# Side chains at the interface: a minibinder for ribosome hibernation promoting factor

Our target is ribosome hibernation promoting factor from the Bacteroidota/Chlorobiota group: MNIYITARHFKAHETLRAYAFDSLNKMEKYYDGILSADLILSFEKSRNSIKAAELVVKVQGSVLKALEKTDDYIKSIDAAVIKVERQLEKYKSKHEQKDKKVIRKTREKI

Our starting binder has 64 residues: SREEIVEEFRRLFERLVPRMSREEVSAVLSILYDMYAEAEAAGDEERKELASEIFRALYDVLSQ

The site is mostly helical. The binder's second and third helices lie across a nonpolar patch formed by the target's A79 and I82, and reach its Y30. Around these sit charged target residues, including K26, K75, D78, K83, E85, R86 and E89.

Every structure and outcome here comes from computation, with nothing measured at the bench. Each round makes one or more swaps in the current lead, our best binder so far, and is judged against it.

## S26N

S26N likely makes a looser binder than the starting design. The binder's S26, on helix 2, hydrogen-bonds to the target's E89. Asparagine can donate a hydrogen bond too, but its longer reach may not suit the spacing. The variant has no reliable modelled placement, so that remains a guess.

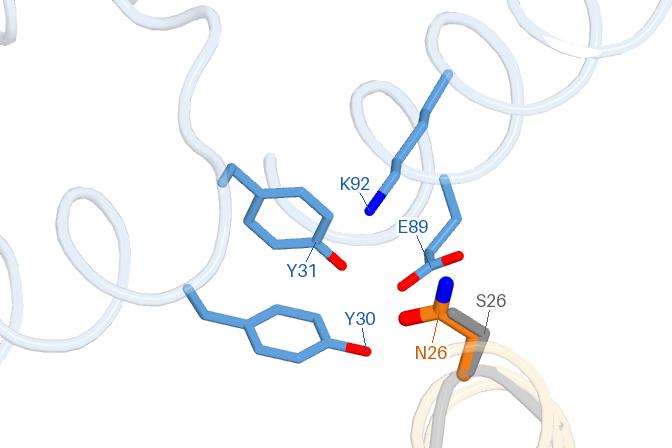
S26N laid onto the earlier pose near the target's Y30, E89 and K92, with the old side chain gray, the new one orange and target residues blue. These views use one predicted model apiece and draw its polar contacts as dashes; the text goes by what most predictions agree on, which may be fewer bonds.

## R22T, S26F and Y36F

Judged against the current lead, R22T, S26F and Y36F confer diminished predicted binding. Losing the binder's R22 could ease repulsion from the target's K92. But phenylalanine at 26 cannot hydrogen-bond to the target's E89, and position 36, against its A79 and I82, loses a hydroxyl. With the docking uncertain, we cannot apportion blame.

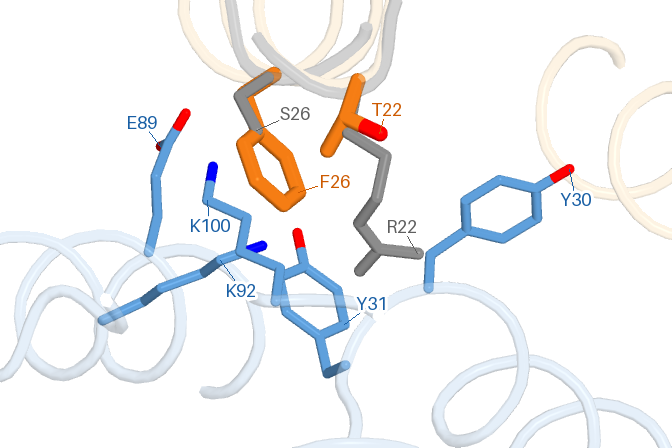
S26F and R22T near the target's Y30, E89 and K92.

## L29Y, F55L and S63E

Modelled binding after L29Y, F55L and S63E is worse than the current lead's. The binder's L29 rests against the target's Y30, F55 against its I82 and E85, and S63 against its K26. Enlarging one nonpolar contact while shrinking another may spoil the fit, even with a glutamate offered to that lysine. No dependable complex emerges.

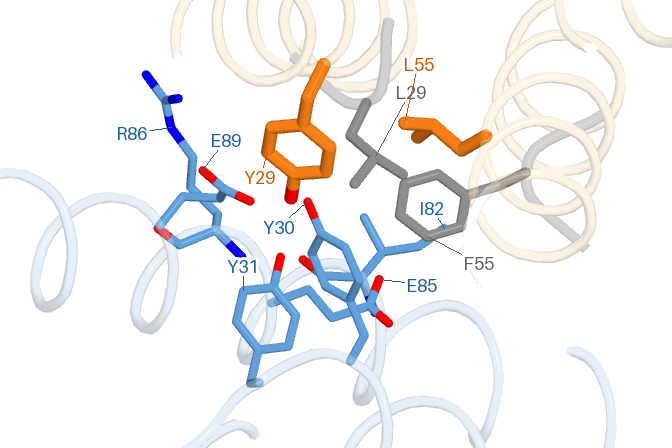
L29Y and F55L near the target's Y30, I82 and E85.

## S30T, D34S and Y59Q

Together, S30T, D34S and Y59Q probably impair binding. The binder's S30 and D34 only graze the target's R86, while Y59 lies against its E85. We give up a negative charge near an arginine and a broad aromatic face. Either might matter, but the new arrangement is unresolved.

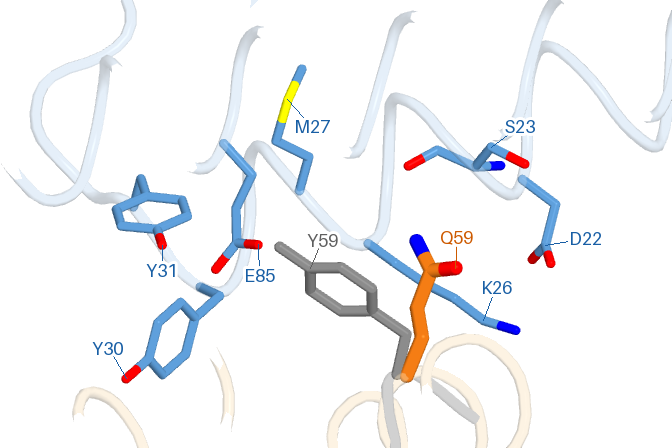
Y59Q laid onto the earlier pose near the target's K26, Y30 and E85.

## L29A

Here is the prediction for L29A: binding is down. Alanine probably cannot reach the target's Y30 as leucine does, and the model no longer settles on a placement. Because this swap comes alone, it suggests that the leucine's bulk is useful.

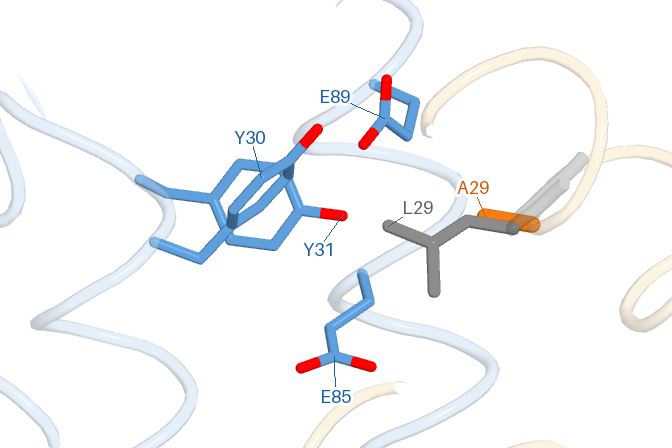
L29A near the target's Y30 and E89.

## E49D

E49D likely makes a tighter binder than the current lead. This helix 3 position forms a salt bridge with the target's K75 both before and after, so the contacts don't explain the gain. Perhaps the shorter aspartate gives up less freedom in holding the lysine. We carry D49 forward.

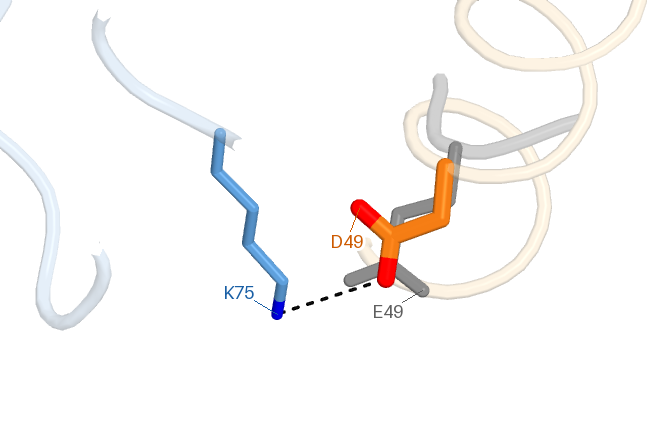
E49D beside the target's K75.

## L29F, D49Q and L62E

Against that new lead, L29F, D49Q and L62E confer sharply diminished predicted binding. Neutral glutamine cannot keep the salt bridge to the target's K75. Meanwhile both binder leucines touching the target's Y30 change, one to a ring and one to an acid. These are plausible costs, though we have no trustworthy pose to inspect.

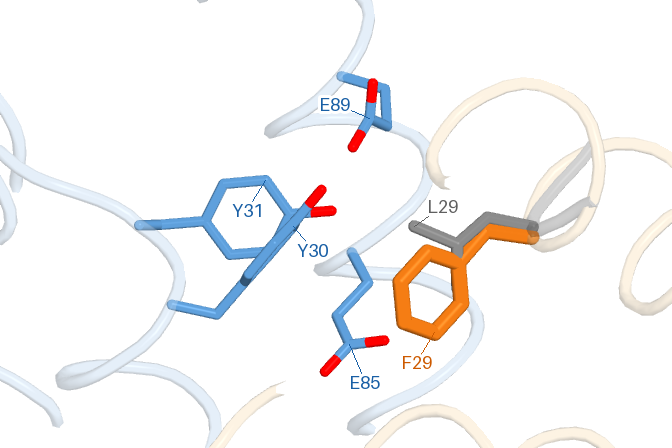
L29F laid onto the earlier pose near the target's Y30 and E89.

## E40D, F55L and S63W

Expected binding after E40D, F55L and S63W is far worse than the current lead's. The binder's E40 pairs with the target's K83, and aspartate may fall short. Leucine offers less surface to the target's I82, and tryptophan may crowd its K26. Placement is uncertain, but notice that shortening an acid, helpful at 49, need not help everywhere.

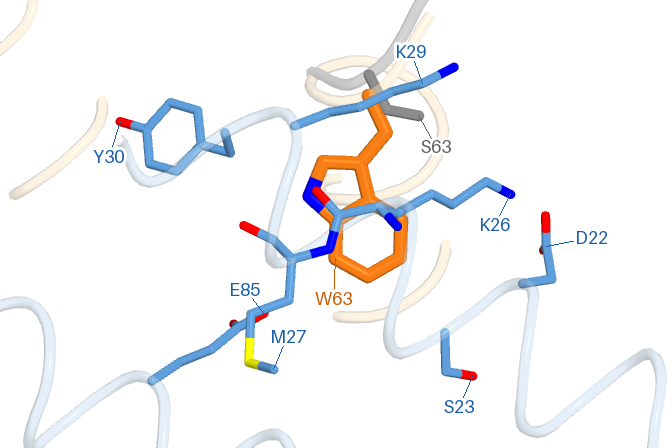
S63W laid onto the earlier pose near the target's K26, K29 and Y30.

## S52G

S52G probably impairs binding severely. The binder's S52 only brushes the target's D78 and I82, so lost contact hardly explains the failure to dock convincingly. Glycine makes a backbone more flexible, and may destabilize helix 3, which carries much of the interface.

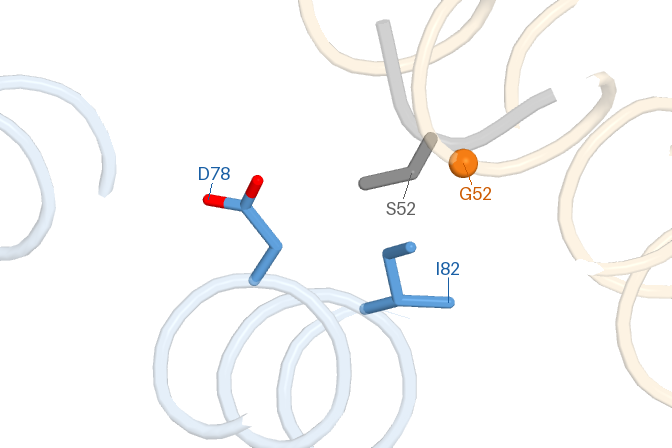
S52G near the target's D78 and I82.

## R22K, E40L and Y59Q

The forecast for R22K, E40L and Y59Q is that binding is far down. Lysine keeps a positive charge near the target's K92, and leucine forfeits the salt bridge to its K83. Glutamine replaces a tyrosine that, in this lead, touches the target's K26, M27 and Y30 and hydrogen-bonds to its E85. Without a credible complex, those losses stay inseparable.

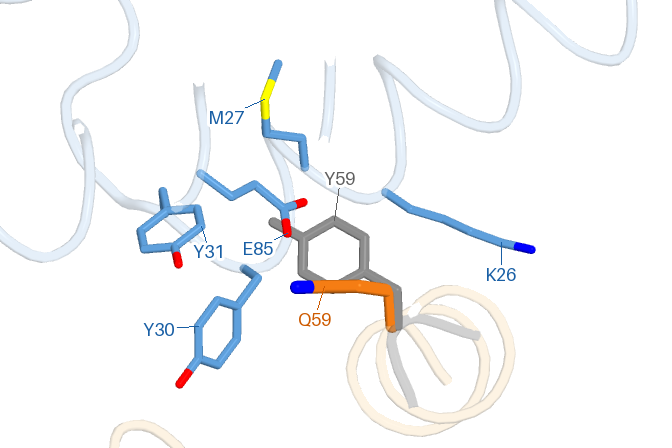
Y59Q laid onto the earlier pose near the target's K26, M27, Y30 and E85.

## S30P, E40K and L62N

S30P, E40K and L62N likely make a much looser binder. Proline, near the target's R86, tends to break a helix. Lysine at 40 could attract the target's E68 but would repel its K83, and asparagine removes a greasy contact with its Y30. Any of these could account for the unsettled docking.

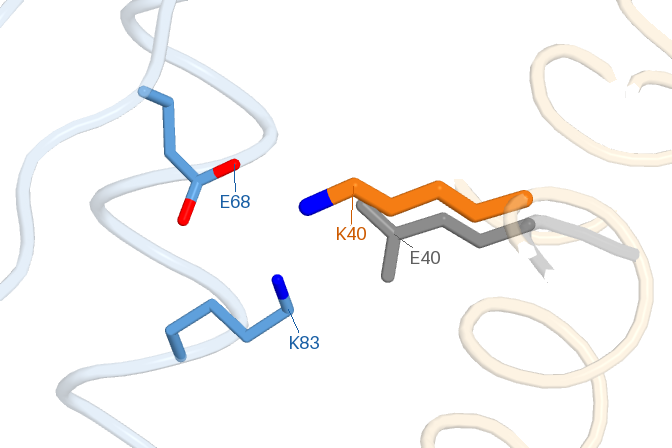
E40K laid onto the earlier pose near the target's E68 and K83.

## Y33F

Judged against the current lead, Y33F confers greatly improved predicted binding. The tyrosine, on helix 2, lies against the target's I82 and R86. Phenylalanine keeps both and adds the target's E85 and E89, and the binder's L29 now reaches E89 too.

Why should one hydroxyl matter? Charged side chains have nonpolar stems, and a plain ring may nestle among them without burying a polar group. The gain comes even though the binder's Y59 loses the target's K26 and M27 and its hydrogen bond to E85. We keep F33.

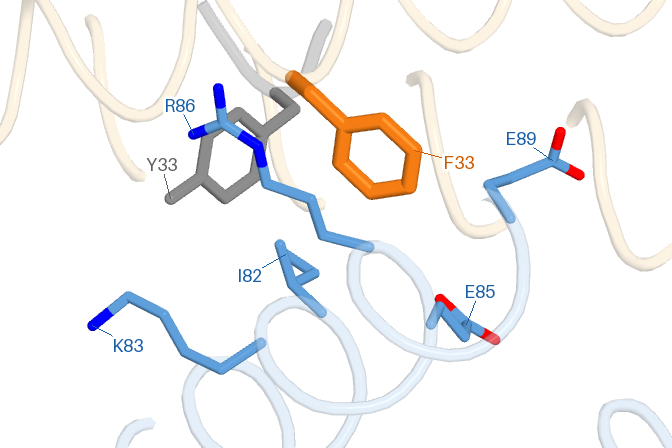
Y33F among the target's I82, E85, R86 and E89.

## E8I

Predicted binding after E8I is far worse than the current lead's. Neither residue at this helix 1 position makes steady contact with the target. Elsewhere, the binder's S26 loses a hydrogen bond to the target's K92, while Y59 regains the target's K26 and its bond to E85. These shifts don't readily explain so large a drop; an effect on the binder's own fold is possible.

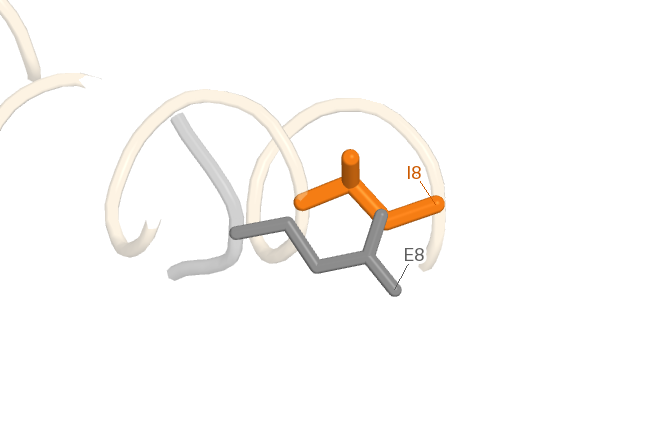
E8I, with no target residue close enough to draw.

## F33L, Y36F and E40N

F33L, Y36F and E40N probably impair binding badly. Along helix 2, we lose the ring spanning the target's I82 to E89, the hydroxyl of the tyrosine over its A79, and the charge that pairs with its K83. The model finds no firm placement, and no swap is isolated.

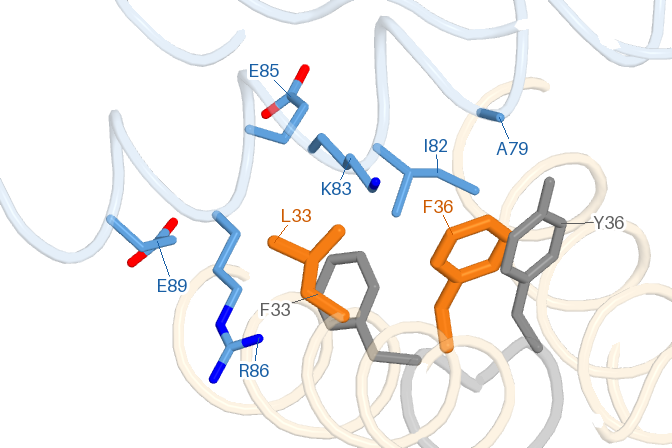
F33L and Y36F near the target's A79, I82 and R86.

## S52V

The call for S52V is that predicted binding is about flat. In this lead, the binder's S52 hydrogen-bonds to the target's D78. Valine simply leans against it, and the binder's D60 is no longer close to the like-charged target D22. These changes may cancel. Valine is tolerated where glycine was costly, but the current lead keeps serine.

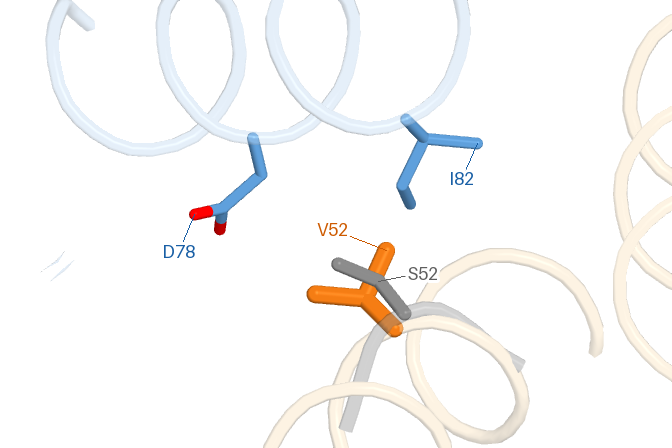
S52V near the target's D78 and I82.

## E24D, A37D and Y59R

E24D, A37D and Y59R likely make a tighter binder. Position 24 has no steady target contact either way. The binder's A37 only skims the target's R86, whereas D37 forms a salt bridge with it.

In this lead, Y59 touches the target's Y30, Y31 and E85 and hydrogen-bonds to Y31. Arginine gives up Y31, lies along the target's K26 and Y30, and forms a salt bridge with its E85. The binder's Y36 also gains the target's K83, and F55 gains its V81 and E85. Better charge pairing is a reasonable explanation, though no single swap can take the credit. All three go forward.

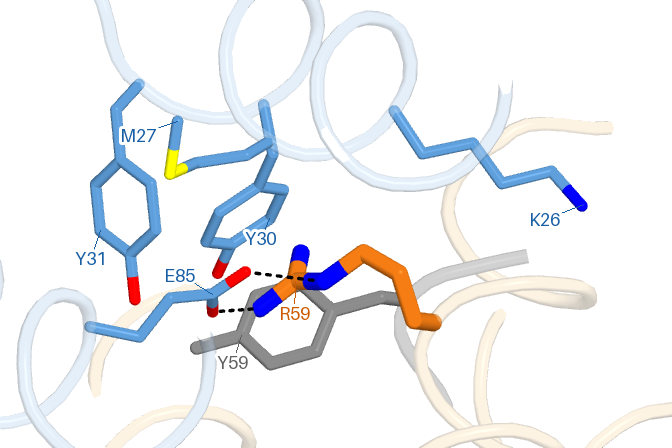
Y59R near the target's K26, Y30, Y31 and E85.

## F33R, D60E and L62N

Against the current lead, F33R, D60E and L62N confer greatly diminished predicted binding. Arginine at 33 forms salt bridges with the target's E85 and E89 and still touches its I82, but loses the ring's contact and backbone hydrogen bond with R86. Glutamate at 60 hardly reaches the target's K26, where aspartate made a salt bridge. Asparagine at 62 trades nonpolar contact for hydrogen bonds to the target's Y30 and, through the backbone, K29.

Nearby, the binder's V25, S26 and L29 move against the target's Y30, while S26 loses its bonds to the target's E89 and K92, and L29 leaves E89. New polar contacts apparently fail to repay what is lost.

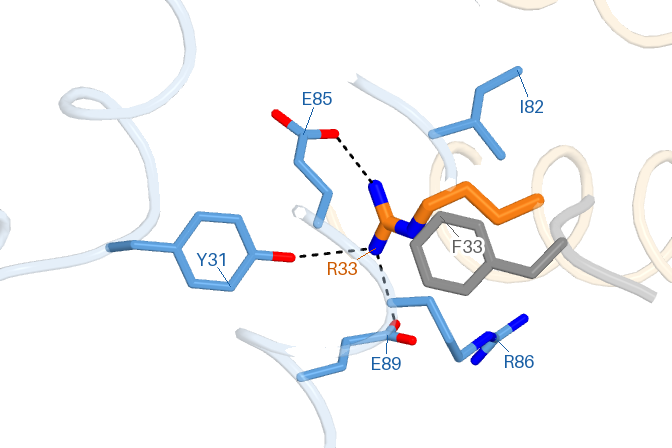
F33R near the target's I82, E85, R86 and E89.

## What this target wants

Our best design carries E24D, Y33F, A37D, E49D and Y59R: SREEIVEEFRRLFERLVPRMSREDVSAVLSILFDMYDEAEAAGDEERKDLASEIFRALRDVLSQ

It is predicted to bind far better than the start, with a confidently modelled interface.

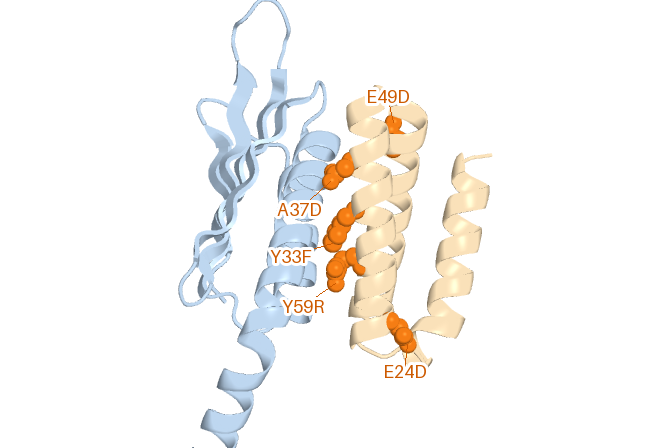
The final complex, with the target pale blue, the binder pale orange and side chains that differ from the start as orange spheres.

The predictions favor an aromatic center, with the binder's F33, Y36 and F55 gathered around the target's I82. The clearest evidence is for a ring without a hydroxyl at 33. They also favor keeping leucine at 29, and a small hydrogen-bonding serine at 26 for the target's E89 and K92. Leucine at 62, against the target's Y30, looks worth retaining, though it only ever changes alongside other positions.

Around that center, the favored design matches charges: binder D34 and D37 with target R86, E40 with K83, D49 with K75, and D60 with K26. Binder arginines at 56 and 59 meet the target's D22 and E85. Of these choices, only aspartate at 49 is tested alone.

The predictions argue against glycine at 52, isoleucine at 8 despite its distance from the target, and, more tentatively, proline in helix 2 or trading the central rings for smaller or charged side chains.